# Fitting a helical minibinder to a Microcystis phage integrase

The site on this phage integrase family protein from Microcystis posed a mixed chemical problem. Exposed leucines on a helix lay between a cluster of arginines and a tail of serines and prolines. Covering nonpolar side chains is generally favorable, whereas covering charged or polar groups strips away water that must be replaced by new partners. A 79-residue minibinder had to manage both, chiefly with its first and third helices.

Target sequence: MKVNGNGQAKILSQAELDRLFAGFDNDRDRCLFGICFHTGCRISEALQLTVNDVGTAITFRKSTTKGKKGTRSIPVNPALRKILDLYLQEFQPDSYLFPSFHNAREKGHLHRSSADLILRNACERAGLKGVSTHSFRRSALTMLTSSPP

Starting binder sequence: HLSPEERAEIEYNASLLASQASFYLDDNADVPEDHPRKRRMRKLYNRAKEILRTGNASLAEPREIARRILAIIKEDAAQ

A model of the two together, with the target as the first chain:
Amino acid sequence: MKVNGNGQAKILSQAELDRLFAGFDNDRDRCLFGICFHTGCRISEALQLTVNDVGTAITFRKSTTKGKKGTRSIPVNPALRKILDLYLQEFQPDSYLFPSFHNAREKGHLHRSSADLILRNACERAGLKGVSTHSFRRSALTMLTSSPP
Amino acid sequence: HLSPEERAEIEYNASLLASQASFYLDDNADVPEDHPRKRRMRKLYNRAKEILRTGNASLAEPREIARRILAIIKEDAAQ
């Protein structure tokens, strides 16, 4: 079995999550990582989202390079709705939810390396170590386990 | 039995769980299917998908599935 991966990522408490999210510079960055936390998706899936993928649920296409697989959709909870609305009221992208400005011909999304740097810088501001994009998925699962029935 | 809000919560939680299990299975695609942790994760994935298809689960079941997914991940980290 794999000996590394998301099993090594820091699990964030609610207080740590609040600090981290307050530390992002803008609504785009909060929206990107808010999607990661509230849907449990991979960062690469969030980066590939288009405006058409976002409605009352967020639709993720399976990441297979060889063929089409079934899509999955995760309902947008009220906290994520607020985050999305803040971002989209200021900025109306026409394709990718998180566009890049590398050039118009590529019509690309925000690069993974840029997203990683954004997260690293926000973590430094919040005094958090051991956080990776996997931390959001682990934190979401952990919070689910600790809720009363 | 369940209110519409409780059914929506189960659907949301099962969606999250299926995604998490599928990521683990994708990350371990090269591991034999008979490996004990992979078999456990496959069962959890299948159950989460069944909950999504049928809507038939208690509020507690998605939370128990989450605990089991986390246990598998923690066992991998201990290797």

All structures and outcomes here were computed by prediction, and none was measured. Each trial was built on and compared with the reference, meaning the best design so far. Target residues are labelled as such, and all others belong to the binder.

## Trial 1: Leu17→Lys/Lys74→Gln

Leu17, on helix 1, rested against target Leu144, while Lys74, on helix 3, had no consistent partner. The binder with both edits was a far weaker predicted hit than the reference, and could not be placed reliably on the target. Putting a charge against a leucine was the likelier cause, although the edits were not separated.

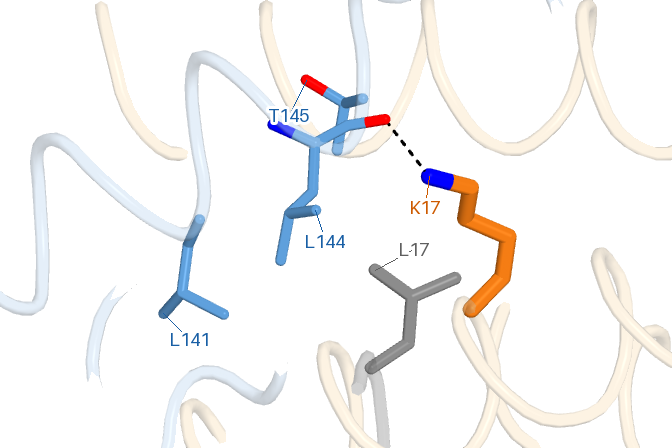
Leu17→Lys is shown near target Leu141, Leu144 and Thr145, with the old side chain gray, the new one orange and target residues blue. These views use one predicted model apiece and draw its polar contacts as dashes; the text goes by what most predictions agree on, which may be fewer bonds.

## Trial 2: Asp27→Ser

Asp27, on helix 1, formed a salt bridge with target Arg42. Serine pushed predicted binding essentially nowhere, and the starting design remained the reference. Ser27 only grazed target Asn4 and Arg42. The bridge was probably worth little, as is common when water competes for both charges.

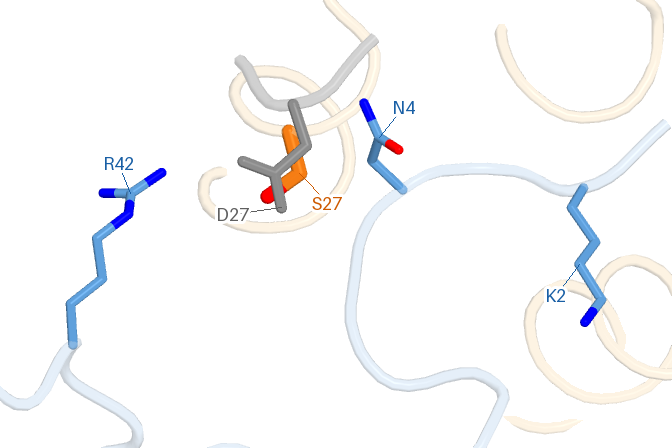
Asp27→Ser is shown with target Lys2, Asn4 and Arg42.

## Trial 3: Asn13→Arg

Asn13, on helix 1, touched target Leu144. When arginine was tried, modelled binding rose sharply, and this design became the reference. Arg13 kept that contact, while Leu16, Leu59 and Ala66 gained contacts with target Leu144, Pro149 and Thr145, respectively. Arg63 and Leu70 lost some of theirs. The longer side chain may have seated the binder better near the target's tail, but its own contacts did not explain so large a gain.

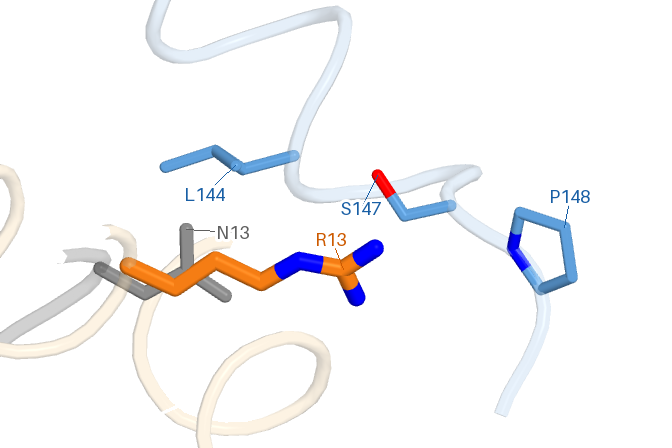
Asn13→Arg is shown with target Leu144, Ser147 and Pro148.

## Trial 4: Ile73→Glu

Ile73, on helix 3, only brushed target Asn6 and Leu141. Bearing glutamate, the binder was predicted to bind with about unchanged strength, and the edit was not kept. Glu73 lightly touched target Arg137 and Leu141, apparently too peripheral for its charge to matter.

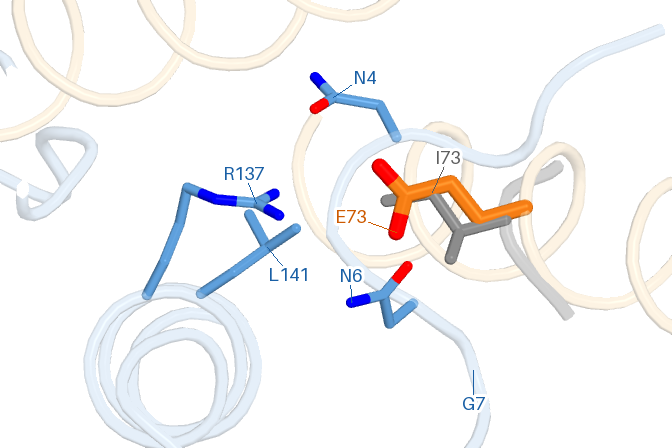
Ile73→Glu is shown with target Asn6, Arg137 and Leu141.

## Trial 5: Arg63→Leu/Ala66→Leu

On helix 3, Arg63 touched target Thr145 and Pro149 and hydrogen-bonded to the backbone of target Ser147. Ala66 sat against target Leu144 and Thr145. In predicted binding, the two leucines made the binder far inferior to the reference, and no dependable arrangement of the complex emerged. Leucine cannot supply arginine's hydrogen bond and needs more room than alanine, so either change could have been responsible.

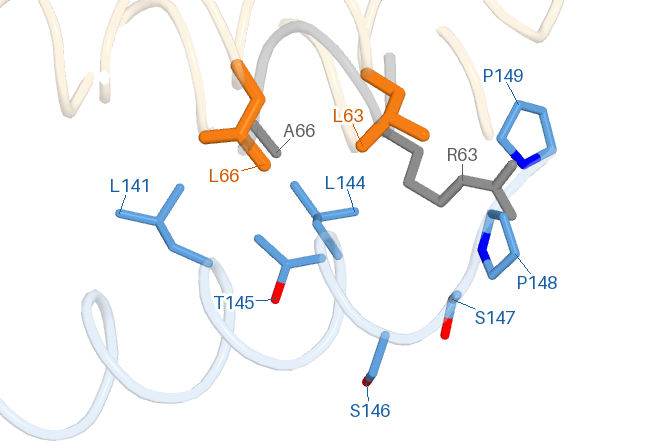
Arg63→Leu/Ala66→Leu is shown with target Leu141 and the target stretch from Leu144 to Pro149.

## Trial 6: Arg13→Tyr

Arg13 lay against target Leu144. The binder with tyrosine there was a weaker predicted hit than the reference. Tyr13 still met that leucine, but Leu16 lost touch with it, and Ala66 lost target Thr145. Both contacts had arrived with arginine, suggesting that a rigid ring did not support the same fit.

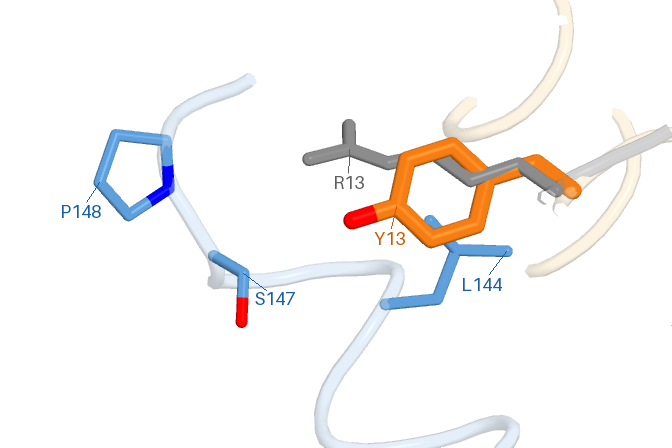
Arg13→Tyr is shown with target Leu144, Ser147 and Pro148.

## Trial 7: Arg39→Lys

Arg39, on helix 2, made no lasting contact with the target. Lysine basically moved computed binding nowhere, and the reference stood. Lys39 likewise found no partner. Despite minor contact shifts elsewhere, keeping the same charge away from the interface probably changed little.

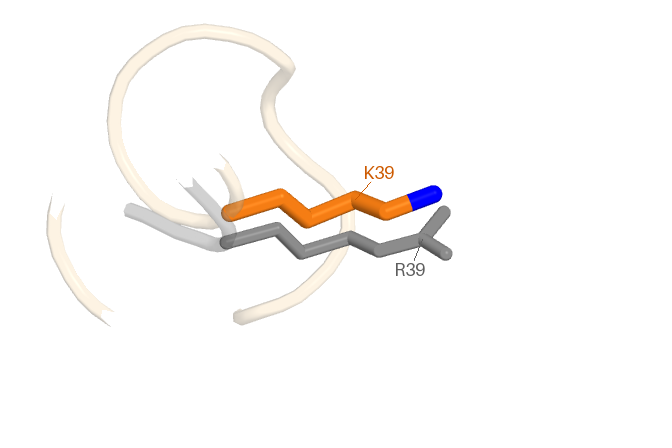
Arg39→Lys is shown, with no target residue close enough to draw.

## Trial 8: Phe23→Asp/Ala66→Val

Phe23, on helix 1, lay among target Cys41, Arg42, Glu45, Arg72 and Arg137, and Ala66 touched target Leu144 and Thr145. When the pair was tried, modelled binding dropped. Asp23 formed salt bridges with target Arg42, Lys62 and Arg137 but approached the like charge of target Glu45. Val66 added target Leu141, while Leu16 and Leu17 both lost target Leu144. The branched valine may have wedged helix 1 away, although this trial could not apportion blame.

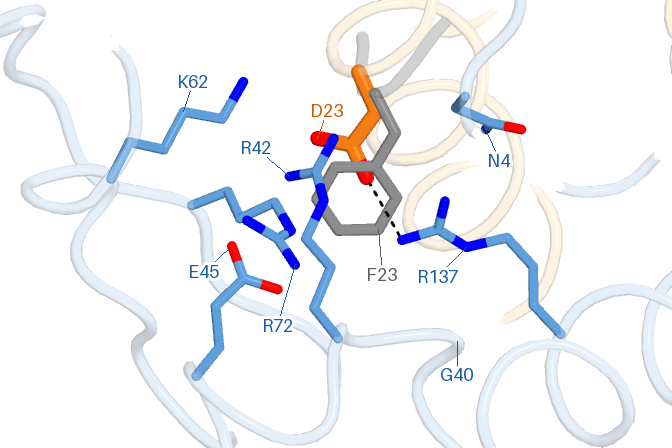
Phe23→Asp is shown with target Arg42, Glu45, Lys62, Arg72 and Arg137.

## Trial 9: Gln20→Trp

Gln20, on helix 1, hydrogen-bonded to the backbone of target Arg137 and touched target Leu141. Bearing tryptophan, the binder was predicted to bind far less strongly. Trp20 contacted both residues without the hydrogen bond. Its double ring may have been too bulky, though the contacts alone did not account for the size of the loss.

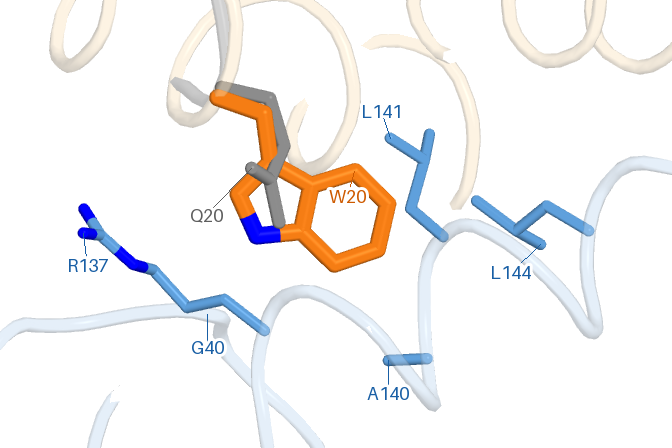
Gln20→Trp is shown with target Arg137, Ala140, Leu141 and Leu144.

## Trial 10: Arg13→Ile/Phe23→Ser

Arg13 met target Leu144, and Phe23 covered the target's arginine cluster. In modelled binding, these edits made the binder inferior to the reference. Ile13 retained the leucine contact, but Ser23 scarcely reached target Gly40, Arg42, Arg72 and Arg137, and helix 3 lost interactions with target Thr145. Serine may have left the cluster poorly covered, or the loss of Arg13 may have sufficed.

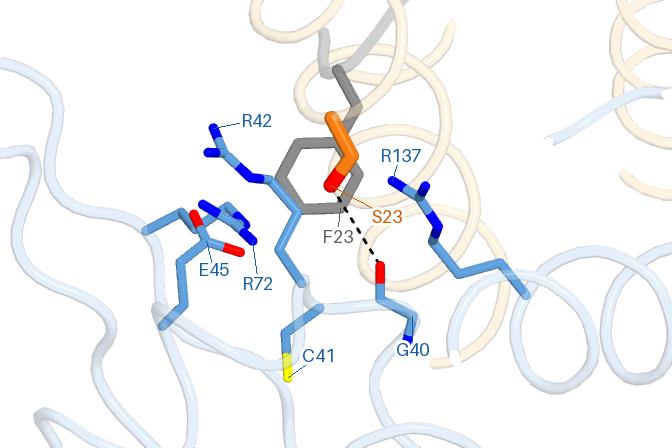
Phe23→Ser is shown with target Gly40, Arg42, Arg72 and Arg137.

## Trial 11: Arg13→Pro

Arg13, beside target Leu144, was here replaced alone. The binder with proline was a weaker computed hit than the reference. Pro13 still touched the leucine, but neighboring Tyr12 lost its hydrogen bond to the backbone of target His38 and its contact with target Ile74. Proline lacks a backbone NH and plausibly distorted helix 1.

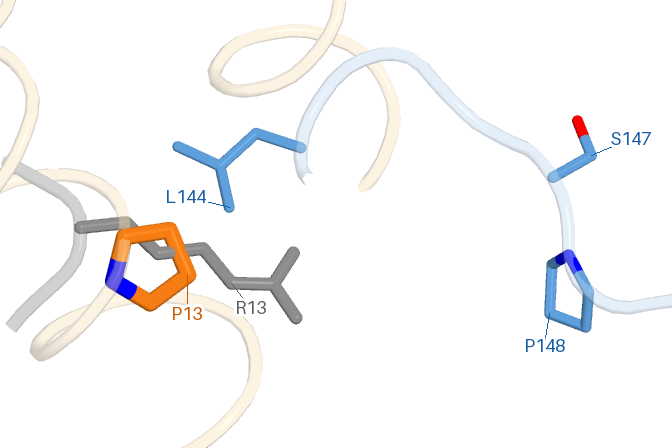
Arg13→Pro is shown with target Leu144, Ser147 and Pro148.

## Trial 12: Gln20→Phe

Gln20 still bonded to the backbone of target Arg137 and leaned on target Leu141. Phenylalanine pushed predicted binding upward and joined Arg13 in the new reference. Phe20 lay against target Arg137, Ala140 and Leu141, and Arg13 gained a hydrogen bond to target Ser147. Glutamine's hydrogen bond was evidently dispensable: a single ring seemed to suit a largely nonpolar surface where tryptophan fitted poorly.

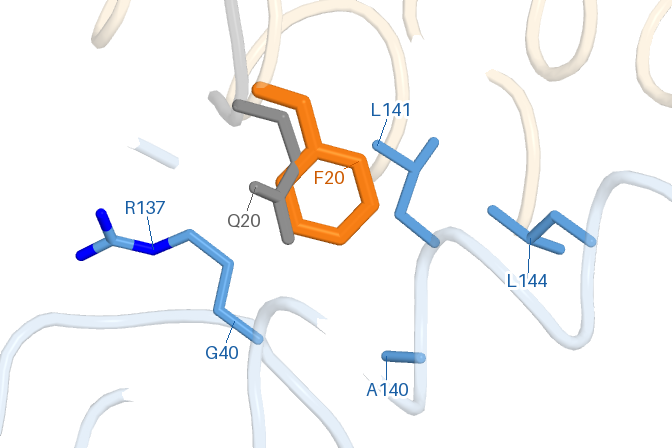
Gln20→Phe is shown with target Arg137, Ala140, Leu141 and Leu144.

## Trial 13: Arg63→Asn/Arg67→Tyr

On helix 3, Arg63 touched target Thr145 and Ser146 and bonded to the backbone of target Ser147. Arg67 contacted target Thr145 and bonded to its backbone. With both replaced, binding dropped in the model. Asn63 kept the hydrogen bond but lost the packing, whereas Tyr67 did the reverse. Arginine's long stem and polar tip probably served both purposes, though neither edit was tested alone.

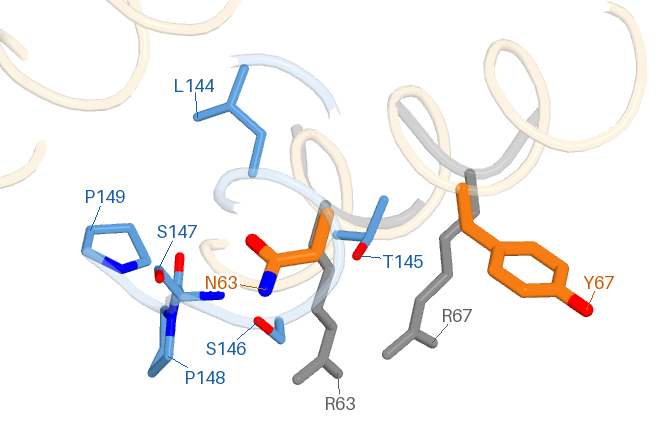
Arg63→Asn/Arg67→Tyr is shown with target residues Leu144 through Pro149.

## Trial 14: Leu16→Met/Phe23→Glu

Leu16, on helix 1, touched target Thr39 and Leu144, while Phe23 faced the target's arginine cluster. Bearing both substitutions, the binder was predicted to bind more strongly and became the reference. Met16 kept leucine's partners and added target His38 and Ile74. Glu23 formed salt bridges with target Arg42 and Arg137, and Arg13 traded its bond to target Ser147 for bonds to the backbone of target Leu144 and Ser146. Methionine's flexible reach and glutamate's complementary charge could each have contributed.

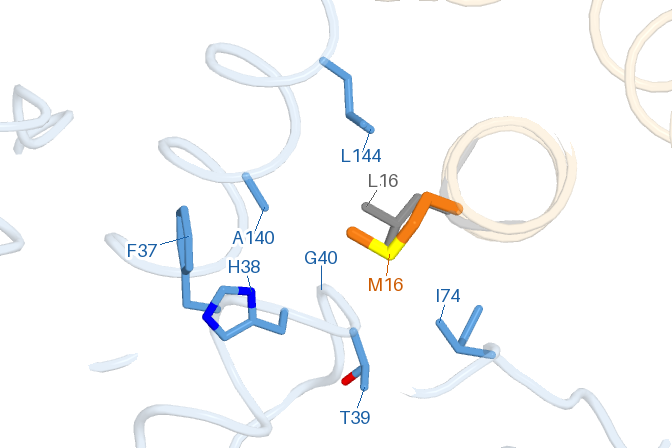
Leu16→Met is shown with target His38, Thr39, Ile74 and Leu144.

## Trial 15: Asp26→Tyr

Asp26, late in helix 1, touched Gly67 in a target loop. In predicted binding, tyrosine left the binder on par with the reference and was not kept. Tyr26 met target Thr64 and Lys66 instead, probably exchanging one marginal interaction for another.

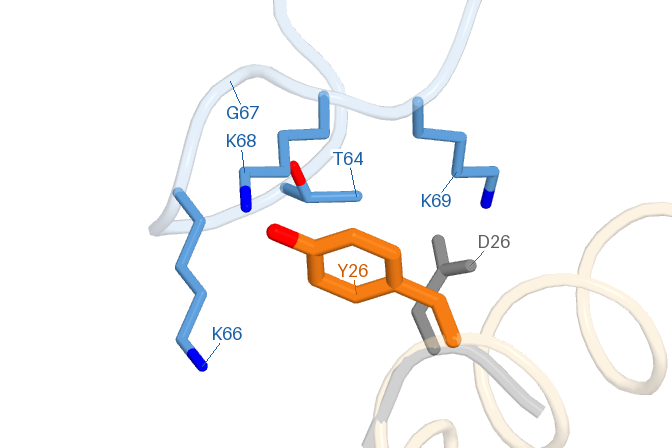
Asp26→Tyr is shown with target Thr64, Lys66 and Gly67.

## Trial 16: Glu23→Asp/Arg39→Lys

Glu23 paired with target Arg42 and Arg137, and Arg39 lay off the interface. The binder with both edits was a comparable predicted hit, so the reference stood. Asp23 kept both bridges and added one to target Lys62, as did Asp26, while Lys39 stayed unengaged. Repulsion between Asp23 and target Glu45 may have offset the gains. This tolerance of aspartate pointed toward Val66 as the problem in trial 8, although the surrounding sequence differed.

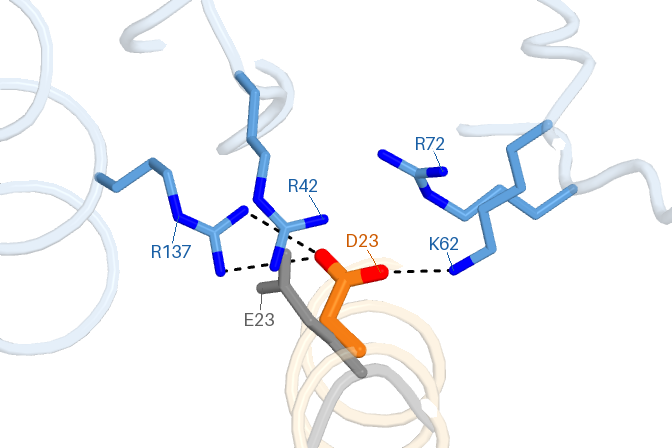
Glu23→Asp is shown with target Arg42, Lys62, Arg72 and Arg137.

## Trial 17: Glu23→Tyr

Glu23, bridged to target Arg42 and Arg137, was now replaced alone. Tyrosine pushed modelled binding neither up nor down appreciably, and glutamate stayed. Tyr23 lay against both arginines and hydrogen-bonded to target Glu45 and Arg72. Ring packing and hydroxyl bonding apparently made up for the lost salt bridges.

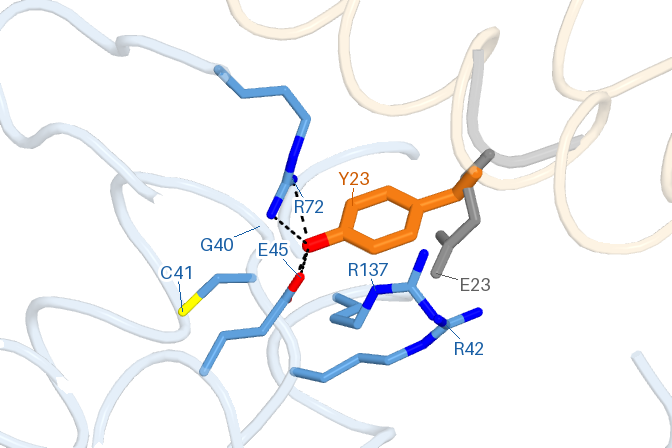
Glu23→Tyr is shown with target Arg42, Glu45, Arg72 and Arg137.

## What this target wants from a binder

The best design came from trial 14 and carried Asn13→Arg/Leu16→Met/Gln20→Phe/Phe23→Glu. It ranked far above the start in predicted binding, with a confidently modelled interface.

Final binder sequence: HLSPEERAEIEYRASMLASFASEYLDDNADVPEDHPRKRRMRKLYNRAKEILRTGNASLAEPREIARRILAIIKEDAAQ

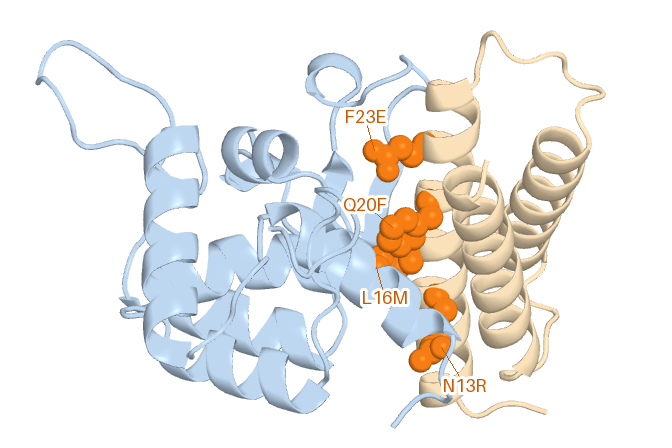
The final complex is shown with the target pale blue, the binder pale orange and side chains that differ from the start as orange spheres.

The predictions favored nonpolar cover over target Leu141 and Leu144, supplied by Met16, Leu17 and Phe20 on helix 1 and Ala66, Ile69 and Leu70 on helix 3. Around it they favored long hydrogen-bond donors, with Arg13, Arg63 and Arg67 engaging the target from Leu144 to Ser147. Arg13 and Phe20 had the clearest support, since each improved the design as a single edit. Tyr12 and Ser19 bonded to target His38 and Arg72, respectively, but were never varied.

Facing the target's arginines, position 23 accepted glutamate, aspartate or tyrosine about equally, so a negative charge was not required. The edits at 26, 27, 39 and 73 made little difference.

The predictions argued against tryptophan at 20 and against tyrosine or proline at 13. Less certainly, because these edits came in pairs, they disfavored lysine at 17, isoleucine at 13, serine at 23, larger side chains at 66, and removal of the arginines at 63 and 67.